A strip of leucine, isoleucine and alanine offers a binder plenty to bury but few polar groups to steer by. When acidic and basic side chains border that strip, the binder also has to cover it without cutting their charges off from water. That was the problem at this site, on a helix-turn-helix transcriptional regulator from Alphaproteobacteria.

Target sequence: MARRTSFDIGKDLRQWLTDRGMTQQELADAINNEKKDRKLVSQSWINRICNGHFKRTTPQVLEILGYANIPVYAERFEDPDGKLAIEKAIDDVWDGSAENARAIAKLLRSARALTPKPS

The starting design, a 90-residue helical minibinder: SVEDFERELLRAVRRFRRAGSRGARYRALAALLRFVNRLRRELLRRGIIRPGDNSFIEELADLLESLEGKSEAEVERRIREFIREILSRS

In silico complex, binder last:
């Protein structure tokens, strides 16, 4: 398992911002407000990440990527296969009935509304 | 506690809203389903639902759909209201 390139990570952060209609400063503000620390991250560091201009995953880089849930390692997830993790969770929730399955399916479809749409 | 359920649902929703990859979305879905199982067990323990009652899952789905485009503050408020209301039924 290898760390993803800084270029790929930066591309993901740029796409993350575009998908949400956010500026780099708005992201810095959101992170700092949540952590109640006005200087925890900076717009200039978000810009450096977006451009792939970083070598090490310093605490600030990790704070920014962690907020956006952008992985640093392709295989450093708690579950190495997210589909398998969903299947196991479904097994725990589904009682085998069609009514229960319909409710679970509705929940999964409705969860898509949480994903921001680019505009 | 009620606060624990509020925190767990908010965390799952935030993971979904902030997911920066397909894998992150899948893990957020798994977390949401694990939350459903925990909530079901608590609703059963309190006698709020009977075995086989899936209505709370559909209510949760409706909540999630209503959060589209809402601010972080509004998301947090609606989640707290949902958890407090559903756990207060008798």
């Amino acid at each position: 398992m290898a760390r993803r390139t800084s270029f790929d990570i930066g591309k993901d952060l740029r796409q993350w911002l575009t998908d949400r209609g956010m500026t780099q400063q708005e992201l810095a503000d959101a992170i700092n407000n949540e952590k109640k620390d006005r200087k925890l991250v900076s717009q200039s560091w978000i810009n450096r990440i977006c451009n792939g201009h970083f070598k090490r995953t310093t605490p600030q880089v990790l704070e920014i990527l962690g907020y956006a849930n952008i992985p640093v390692y392709a295989e450093r997830f708690e579950d190495p296969d997210g589909k398998l993790a969903i299947e196991k969770a479904i097994d725990d929730v589904w009682d085998g009935s069609a009514e229960n399955a319909r409710a679970i399916a509705k929940l999964l479809r409705s969860a898509r509304a949480l994903t921001p749409k680019p505009s | 506690s009620v606060e624990d359920f509020e925190r767990e649902l908010l965390r799952a929703v935030r993971r979904f809203r902030r997911a920066g990859s397909r894998g992150a979305r899948y893990r957020a879905l798994a977390a949401l389903l694990r939350f459903v199982n925990r909530l079901r067990r608590e609703l059963l323990r309190r006698g709020i639902i009977r075995p086989g009652d899936n209505s709370f899952i559909e209510e949760l789905a409706d909540l999630l759909e209503s959060l589209e485009g809402k601010s972080e503050a509004e998301v947090e408020r609606r989640i707290r209201e949902f958890i407090r209301e559903i756990l207060s039924r008798s």

All structures and binding outcomes here were computed, and none was measured in the lab. A script chose the edits, and each trial altered the best binder so far, the incumbent.

At the start, the binder's second helix lay across the target's Ile86, Ala89, Ile90 and Val93. Its third helix followed the target from Asn100 past Leu107 to Leu114, where its first helix also touched down.

Trial 1, Leu60Ile/Glu68Val, left predicted affinity about the same. In the binder's third helix, isoleucine met the target's Leu107 just as leucine had. Val68, in the following loop, still touched the target's Ala113 but gave up glutamate's salt bridge to Lys117. Contacts also came and went elsewhere, and the starting design remained the incumbent.

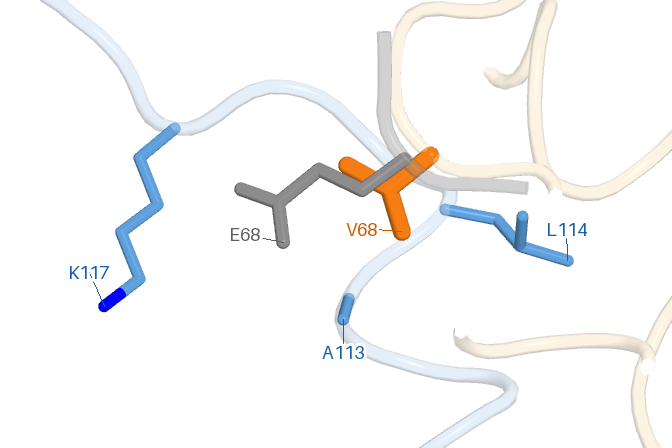
Glu68Val beside the target's Ala113, Leu114 and Lys117, with the old side chain gray, the new one orange and target residues blue. Only one of the repeated predictions is pictured each time, with dashes for its possible hydrogen bonds; the text goes by what most predictions agree on, which may be fewer bonds.

Trial 2 made Arg27Tyr/Asn37Leu in the second helix, and predicted affinity increased. Arg27 had only grazed the target's Asp79, whereas tyrosine hydrogen-bonded to that residue and to the backbone of Gly82, which it also lay against. Glycine has no side chain, so it can let a ring come close. At position 37, leucine traded asparagine's contact with the target's Val93 for one with Asp92. Either edit could have supplied the gain, and both were carried forward.

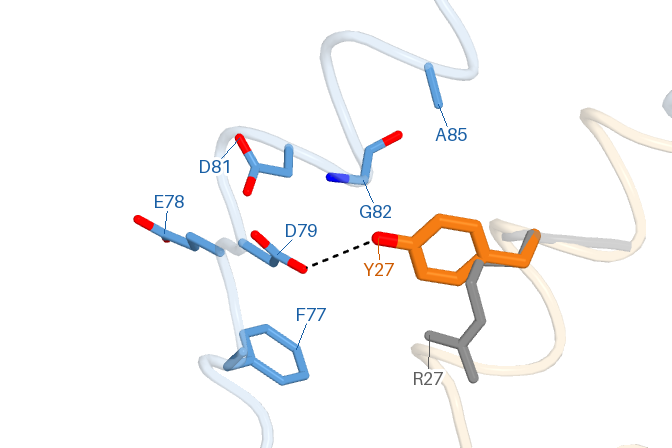
Arg27Tyr near the target's Asp79, Gly82 and Ala85.

With Arg18Asn/Asn54Val in trial 3, predicted affinity decreased. Arg18, in the first helix, had formed a salt bridge with the target's Glu34 and touched Trp16 and Tyr67. Asparagine held no lasting contact, and neighboring backbone hydrogen bonds vanished too. In the third helix, Val54 still lay against the target's Asn100 but could not hydrogen-bond to it as Asn54 had. Either loss might have mattered, and the pair was discarded.

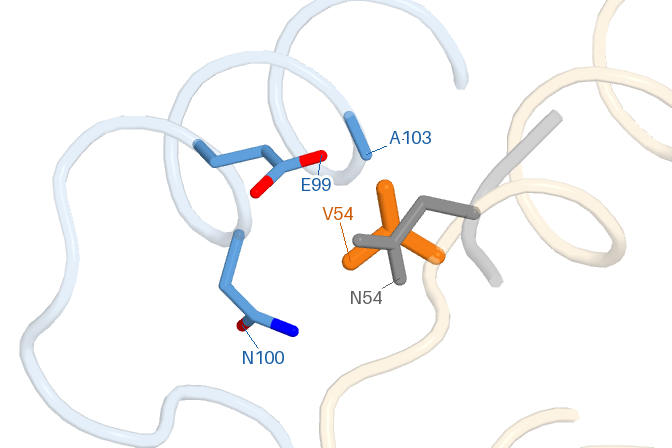
Asn54Val facing the target's Glu99, Asn100 and Ala103.

Trial 4 tested Phe16Leu alone and increased predicted affinity. Phenylalanine had reached from the first helix to the target's Ala111 and Leu114. Leucine kept Leu114, let go of Ala111 and made a backbone hydrogen bond to Thr115. The smaller hydrophobic side chain may have let the binder settle more comfortably against the end of the target's helix. This design became the incumbent.

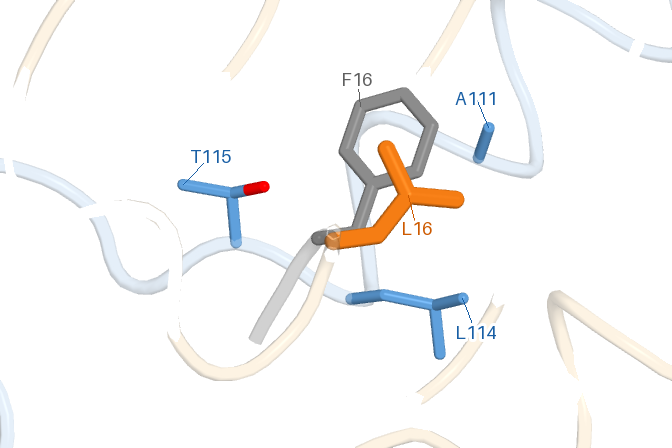
Phe16Leu beside the target's Ala111, Leu114 and Thr115.

Predicted affinity decreased in trial 5, Leu16Arg/Asn54Leu. Arg16 stayed on the target's Leu114 and hydrogen-bonded to Thr115 and the backbone of Ala111, but brought a charge into a largely nonpolar spot. Leu54 spread across the target's Glu99, Asn100 and Ala103 without the hydrogen bond to Asn100, and the binder's Arg40 lost hold of the target's Val93. Both nonpolar replacements for Asn54 had now accompanied a decline, suggesting that its amide was useful, though neither was tested alone.

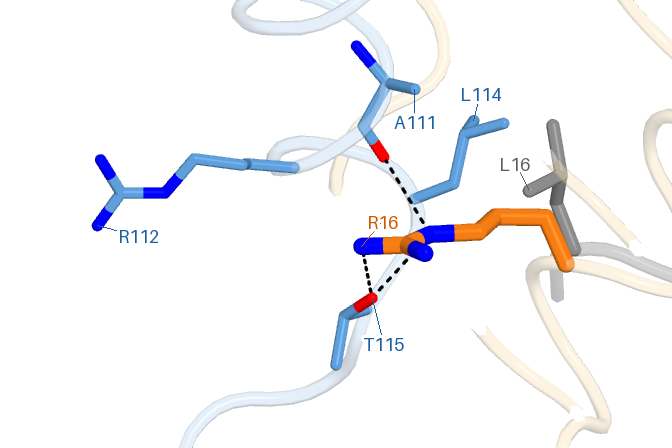
Leu16Arg among the target's Ala111, Arg112, Leu114 and Thr115.

Trial 6, Tyr27Arg/Arg40Met, made little difference to predicted affinity. Tyr27, by then resting on the target's Gly82 and Ala85, gave way to an arginine that hydrogen-bonded to the backbone of Asp79. Met40 only brushed the target's Val93, where Arg40 had made both a close contact and a backbone hydrogen bond. Neither original side chain seemed indispensable, but the incumbent kept both.

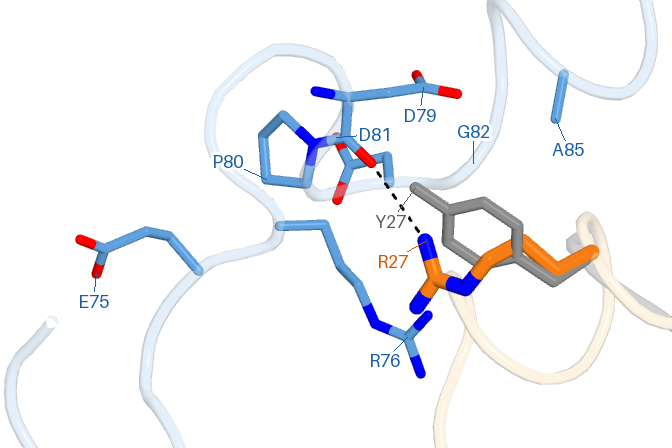
Tyr27Arg near the target's Asp79, Gly82 and Ala85.

Arg15Glu/Tyr26Phe, in trial 7, held predicted affinity roughly level. The binder's position 15 hardly reached the target's Asn69 with either charge. In the second helix, Phe26 covered the target's Gly82 and Ile86 just as tyrosine had, so the hydroxyl appeared to add little. The incumbent was unchanged.

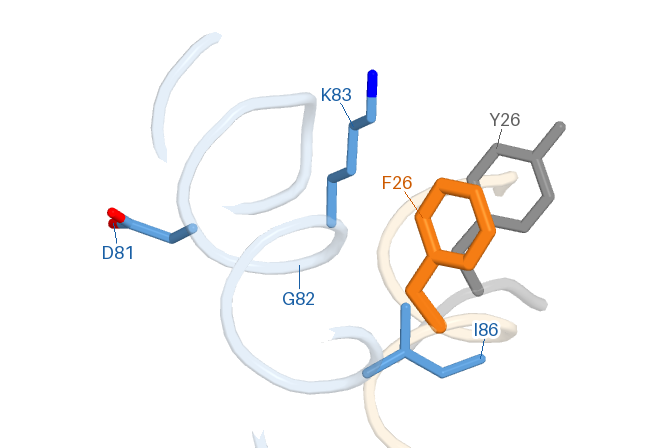
Tyr26Phe against the target's Gly82 and Ile86.

Trial 8 brought Arg18Glu/Leu29Met and an increase in predicted affinity. Glu18 abandoned arginine's contacts with the target's Trp16, Glu34, Tyr67 and Ala68, and merely skimmed Pro116. In the second helix, Leu29 had touched only the target's Ile86, while methionine also reached Leu108, Ala111 and Arg112. A long, flexible side chain spanning two target helices is a plausible source of the gain, although the first helix's changed contacts may have contributed. Both edits were kept, so the salt bridge from Arg18 had proved dispensable.

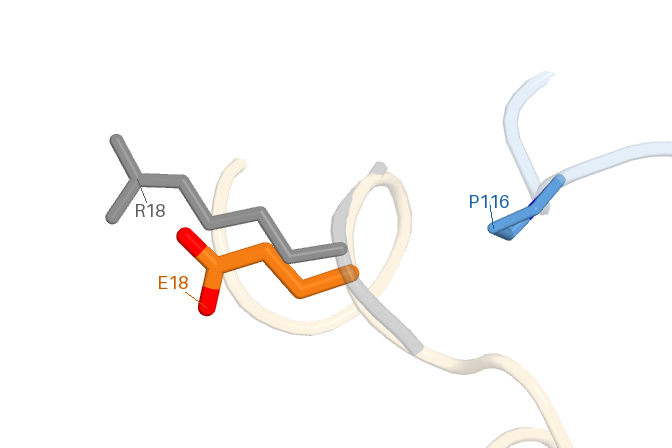
Arg18Glu near the target's Pro116, with the old binder laid onto the new pose.

In trial 9, Arg17Tyr/Tyr26Ile decreased predicted affinity. Tyr17 lay against the target's Leu114 and Thr115, a region that arginine had scarcely reached, and Ile26 retained the target's Gly82 and Ile86. Those contacts do not explain the decline. Losses elsewhere may have played a part, as the binder's Arg25 left the target's Thr115, Met29 left Ile86, and Glu68 lost its salt bridge to Lys117. Neither edit survived.

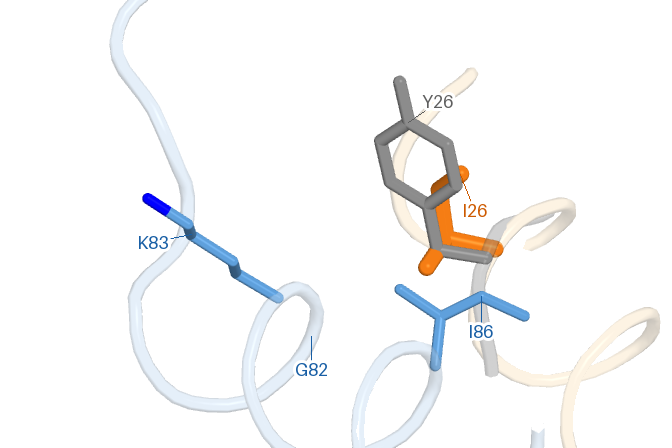
Tyr26Ile beside the target's Gly82, Lys83 and Ile86.

Trial 10, Tyr26Asp/Tyr27Arg, produced no clear change in predicted affinity. Asp26 kept the target's Gly82 but no longer reached Ile86. Arg27 exchanged the ring's contacts with the target's Gly82 and Ala85 for a salt bridge to Asp79. Polar residues could apparently stand in for both tyrosines at this edge of the site, though without displacing the incumbent.

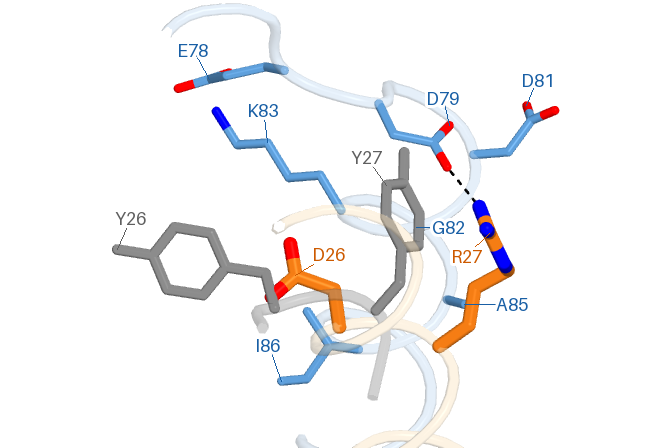
Tyr26Asp and Tyr27Arg near the target's Asp79, Gly82, Ala85 and Ile86.

For trial 11 the edits were Arg7Gln/Tyr26Asp, and predicted affinity stayed about where it was. The binder's position 7 had no persistent contact before or after. Asp26 again gave up the target's Ile86, while the binder's Arg34 gained a salt bridge to the target's Asp92. The incumbent stood, but position 26 evidently tolerated a small acid even without arginine next door.

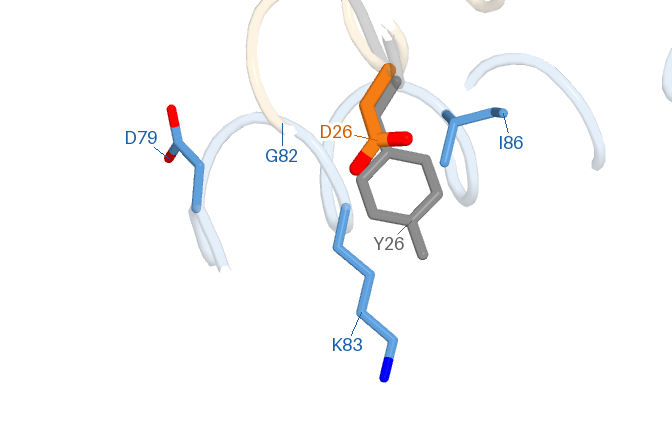
Tyr26Asp near the target's Asp79, Gly82, Lys83 and Ile86.

Predicted affinity increased with trial 12, Gly23Arg/Leu39Phe. Gly23, early in the second helix, had offered only a backbone hydrogen bond to the target's Asp79. Arginine hydrogen-bonded to that residue's backbone and also lay along Pro80 and Asp81, putting a positive charge beside an acidic loop. Position 39 had no stable target contact as leucine or phenylalanine. Arg23 is the more obvious explanation, but Phe39 could have acted through the binder's own fold. Both entered the incumbent.

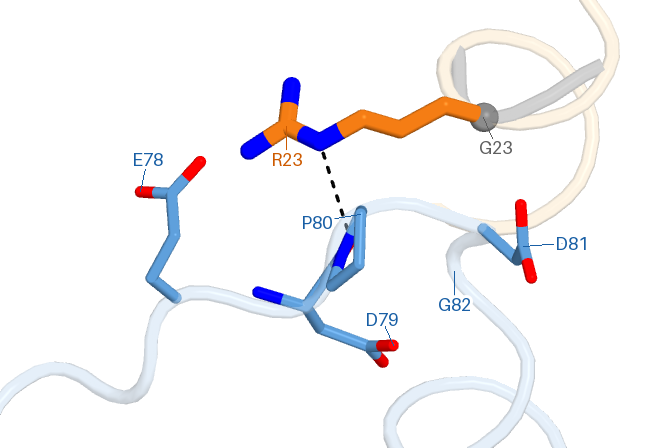
Gly23Arg along the target's Asp79, Pro80 and Asp81.

Trial 13, Ala19Val/Glu68Arg, neither increased nor decreased predicted affinity appreciably. Both loop positions had been only just within reach of the target. Val19 now touched the target's Thr115, and Arg68 its Ala113 and Leu114. Added contact at this fringe brought no evident benefit, and the edits were dropped.

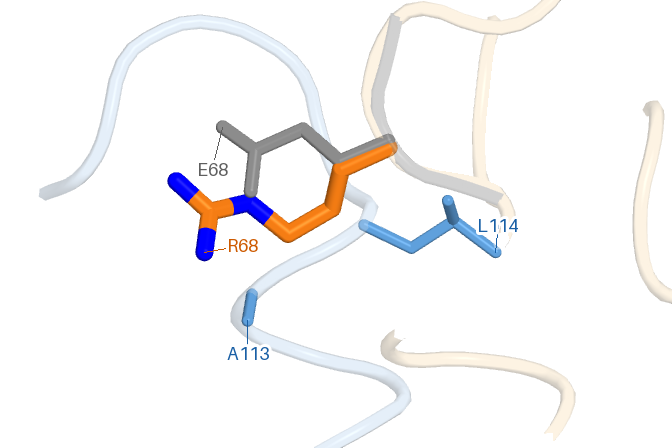
Glu68Arg beside the target's Ala113 and Leu114, with the old binder laid onto the new pose.

Leu37Phe/Leu60Lys followed in trial 14 and decreased predicted affinity. Phe37 met the target's Asp92 as leucine had, and Lys60 still touched Leu107. The partners were the same but the chemistry was not. Lysine put a charge beside a hydrophobic target residue, where shedding water would probably be costly. The bulkier ring at position 37 could also have hurt, and the incumbent retained both leucines.

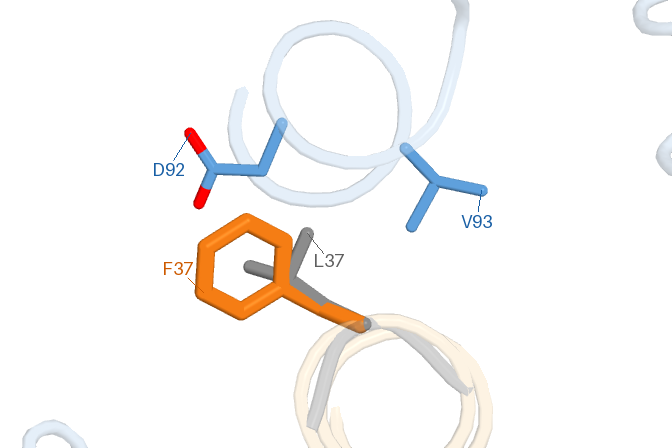
Leu37Phe near the target's Asp92 and Val93, with the old binder laid onto the new pose.

Trial 15 paired Leu32Met/Leu60Arg, and predicted affinity decreased. Both positions continued to touch the target's Leu107, from the second and third helices respectively, while the binder's Met29 slipped off the target's Ala111. Position 60 had now accepted isoleucine but fared worse in both designs carrying a positive charge there. That suggests a need for a nonpolar side chain, though Met32 may have shared the blame. The pair was set aside.

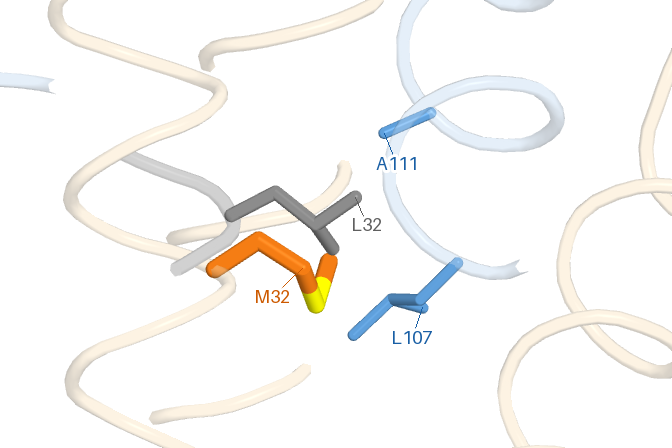
Leu32Met beside the target's Leu107 and Ala111.

Predicted affinity was essentially unmoved by trial 16, Arg17Glu/Glu18Lys. Glu17 loosened arginine's contact with the target's Leu114, and Lys18 skimmed Pro116 as glutamate had. Elsewhere, the binder's Glu65 gained a hydrogen bond to the target's Ser110. Charge reversal at these two peripheral positions seemed to matter little, and the incumbent stayed.

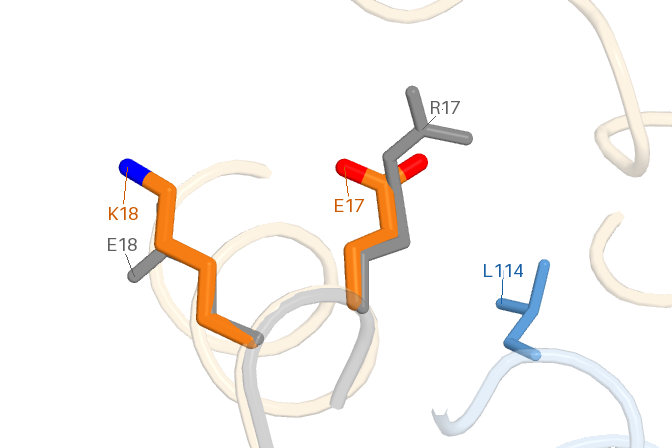
Arg17Glu and Glu18Lys near the target's Leu114.

In trial 17, Leu32Phe/Asp62Gln led to a decrease in predicted affinity. Phe32 remained on the target's Leu107, but Gln62 lost the salt bridge that aspartate had made from the third helix to the target's Lys106. The binder's Glu58 also left that lysine, and Met29 again came off the target's Ala111. The missing charge pair, a poorer fit at position 32, or both could account for the result, and neither edit was kept.

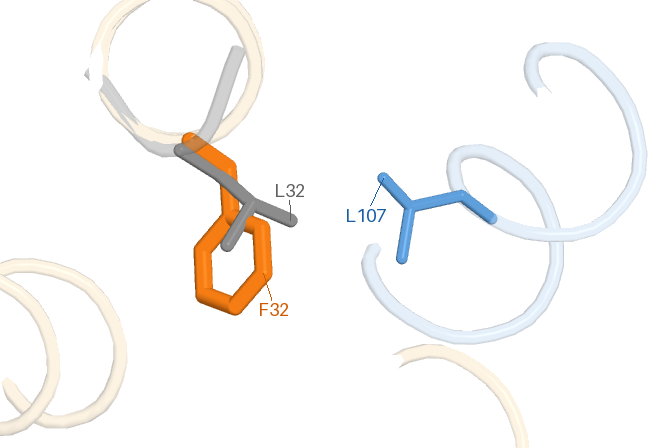
Leu32Phe against the target's Leu107, with the old binder laid onto the new pose.

The best design overall was therefore the one from trial 12, carrying Phe16Leu/Arg18Glu/Gly23Arg/Arg27Tyr/Leu29Met/Asn37Leu/Leu39Phe. Its predicted affinity was far higher than the starting design's, and its interface was modelled with confidence.

Final sequence: SVEDFERELLRAVRRLREAGSRRARYYAMAALLRFVLRFRRELLRRGIIRPGDNSFIEELADLLESLEGKSEAEVERRIREFIREILSRS

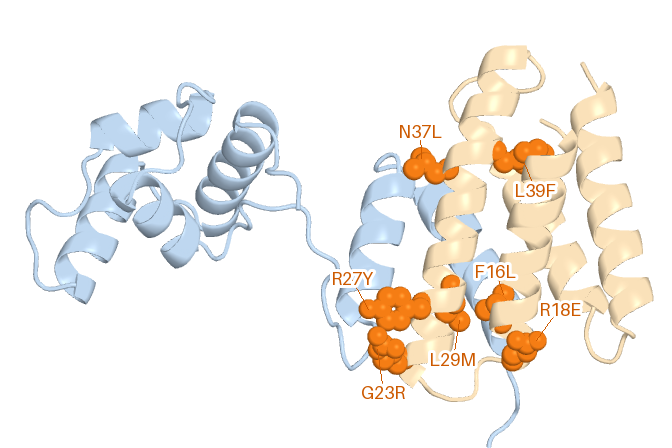
The whole final complex, with the target pale blue, the binder pale orange and side chains that differ from the start shown as orange spheres.

For this target, the predictions favor a hydrophobic center. The binder's Leu32, Ile57, Leu60 and Ala61 surrounded the target's Leu107, Leu33 covered Ala89, Ile90 and Leu108, and Met29 reached Leu108 and Ala111. The binder's Leu16 and Leu64 met the target's Ala111 and Leu114. Leucine over phenylalanine at position 16 was the only preference isolated by a single edit.

Around that center, the predictions favor polar groups matched to their partners: an asparagine at binder position 54 for the target's Asn100, an acid at 62 for Lys106, and an arginine at 23 for the acidic loop at Asp79. Binder positions 15, 27 and 68 were forgiving, and 26 accepted a ring or an acid. The changes to avoid, all inferred from paired edits, are positive charge at 16 or 60, methionine or phenylalanine at 32, and loss of the polar partners at 54 and 62.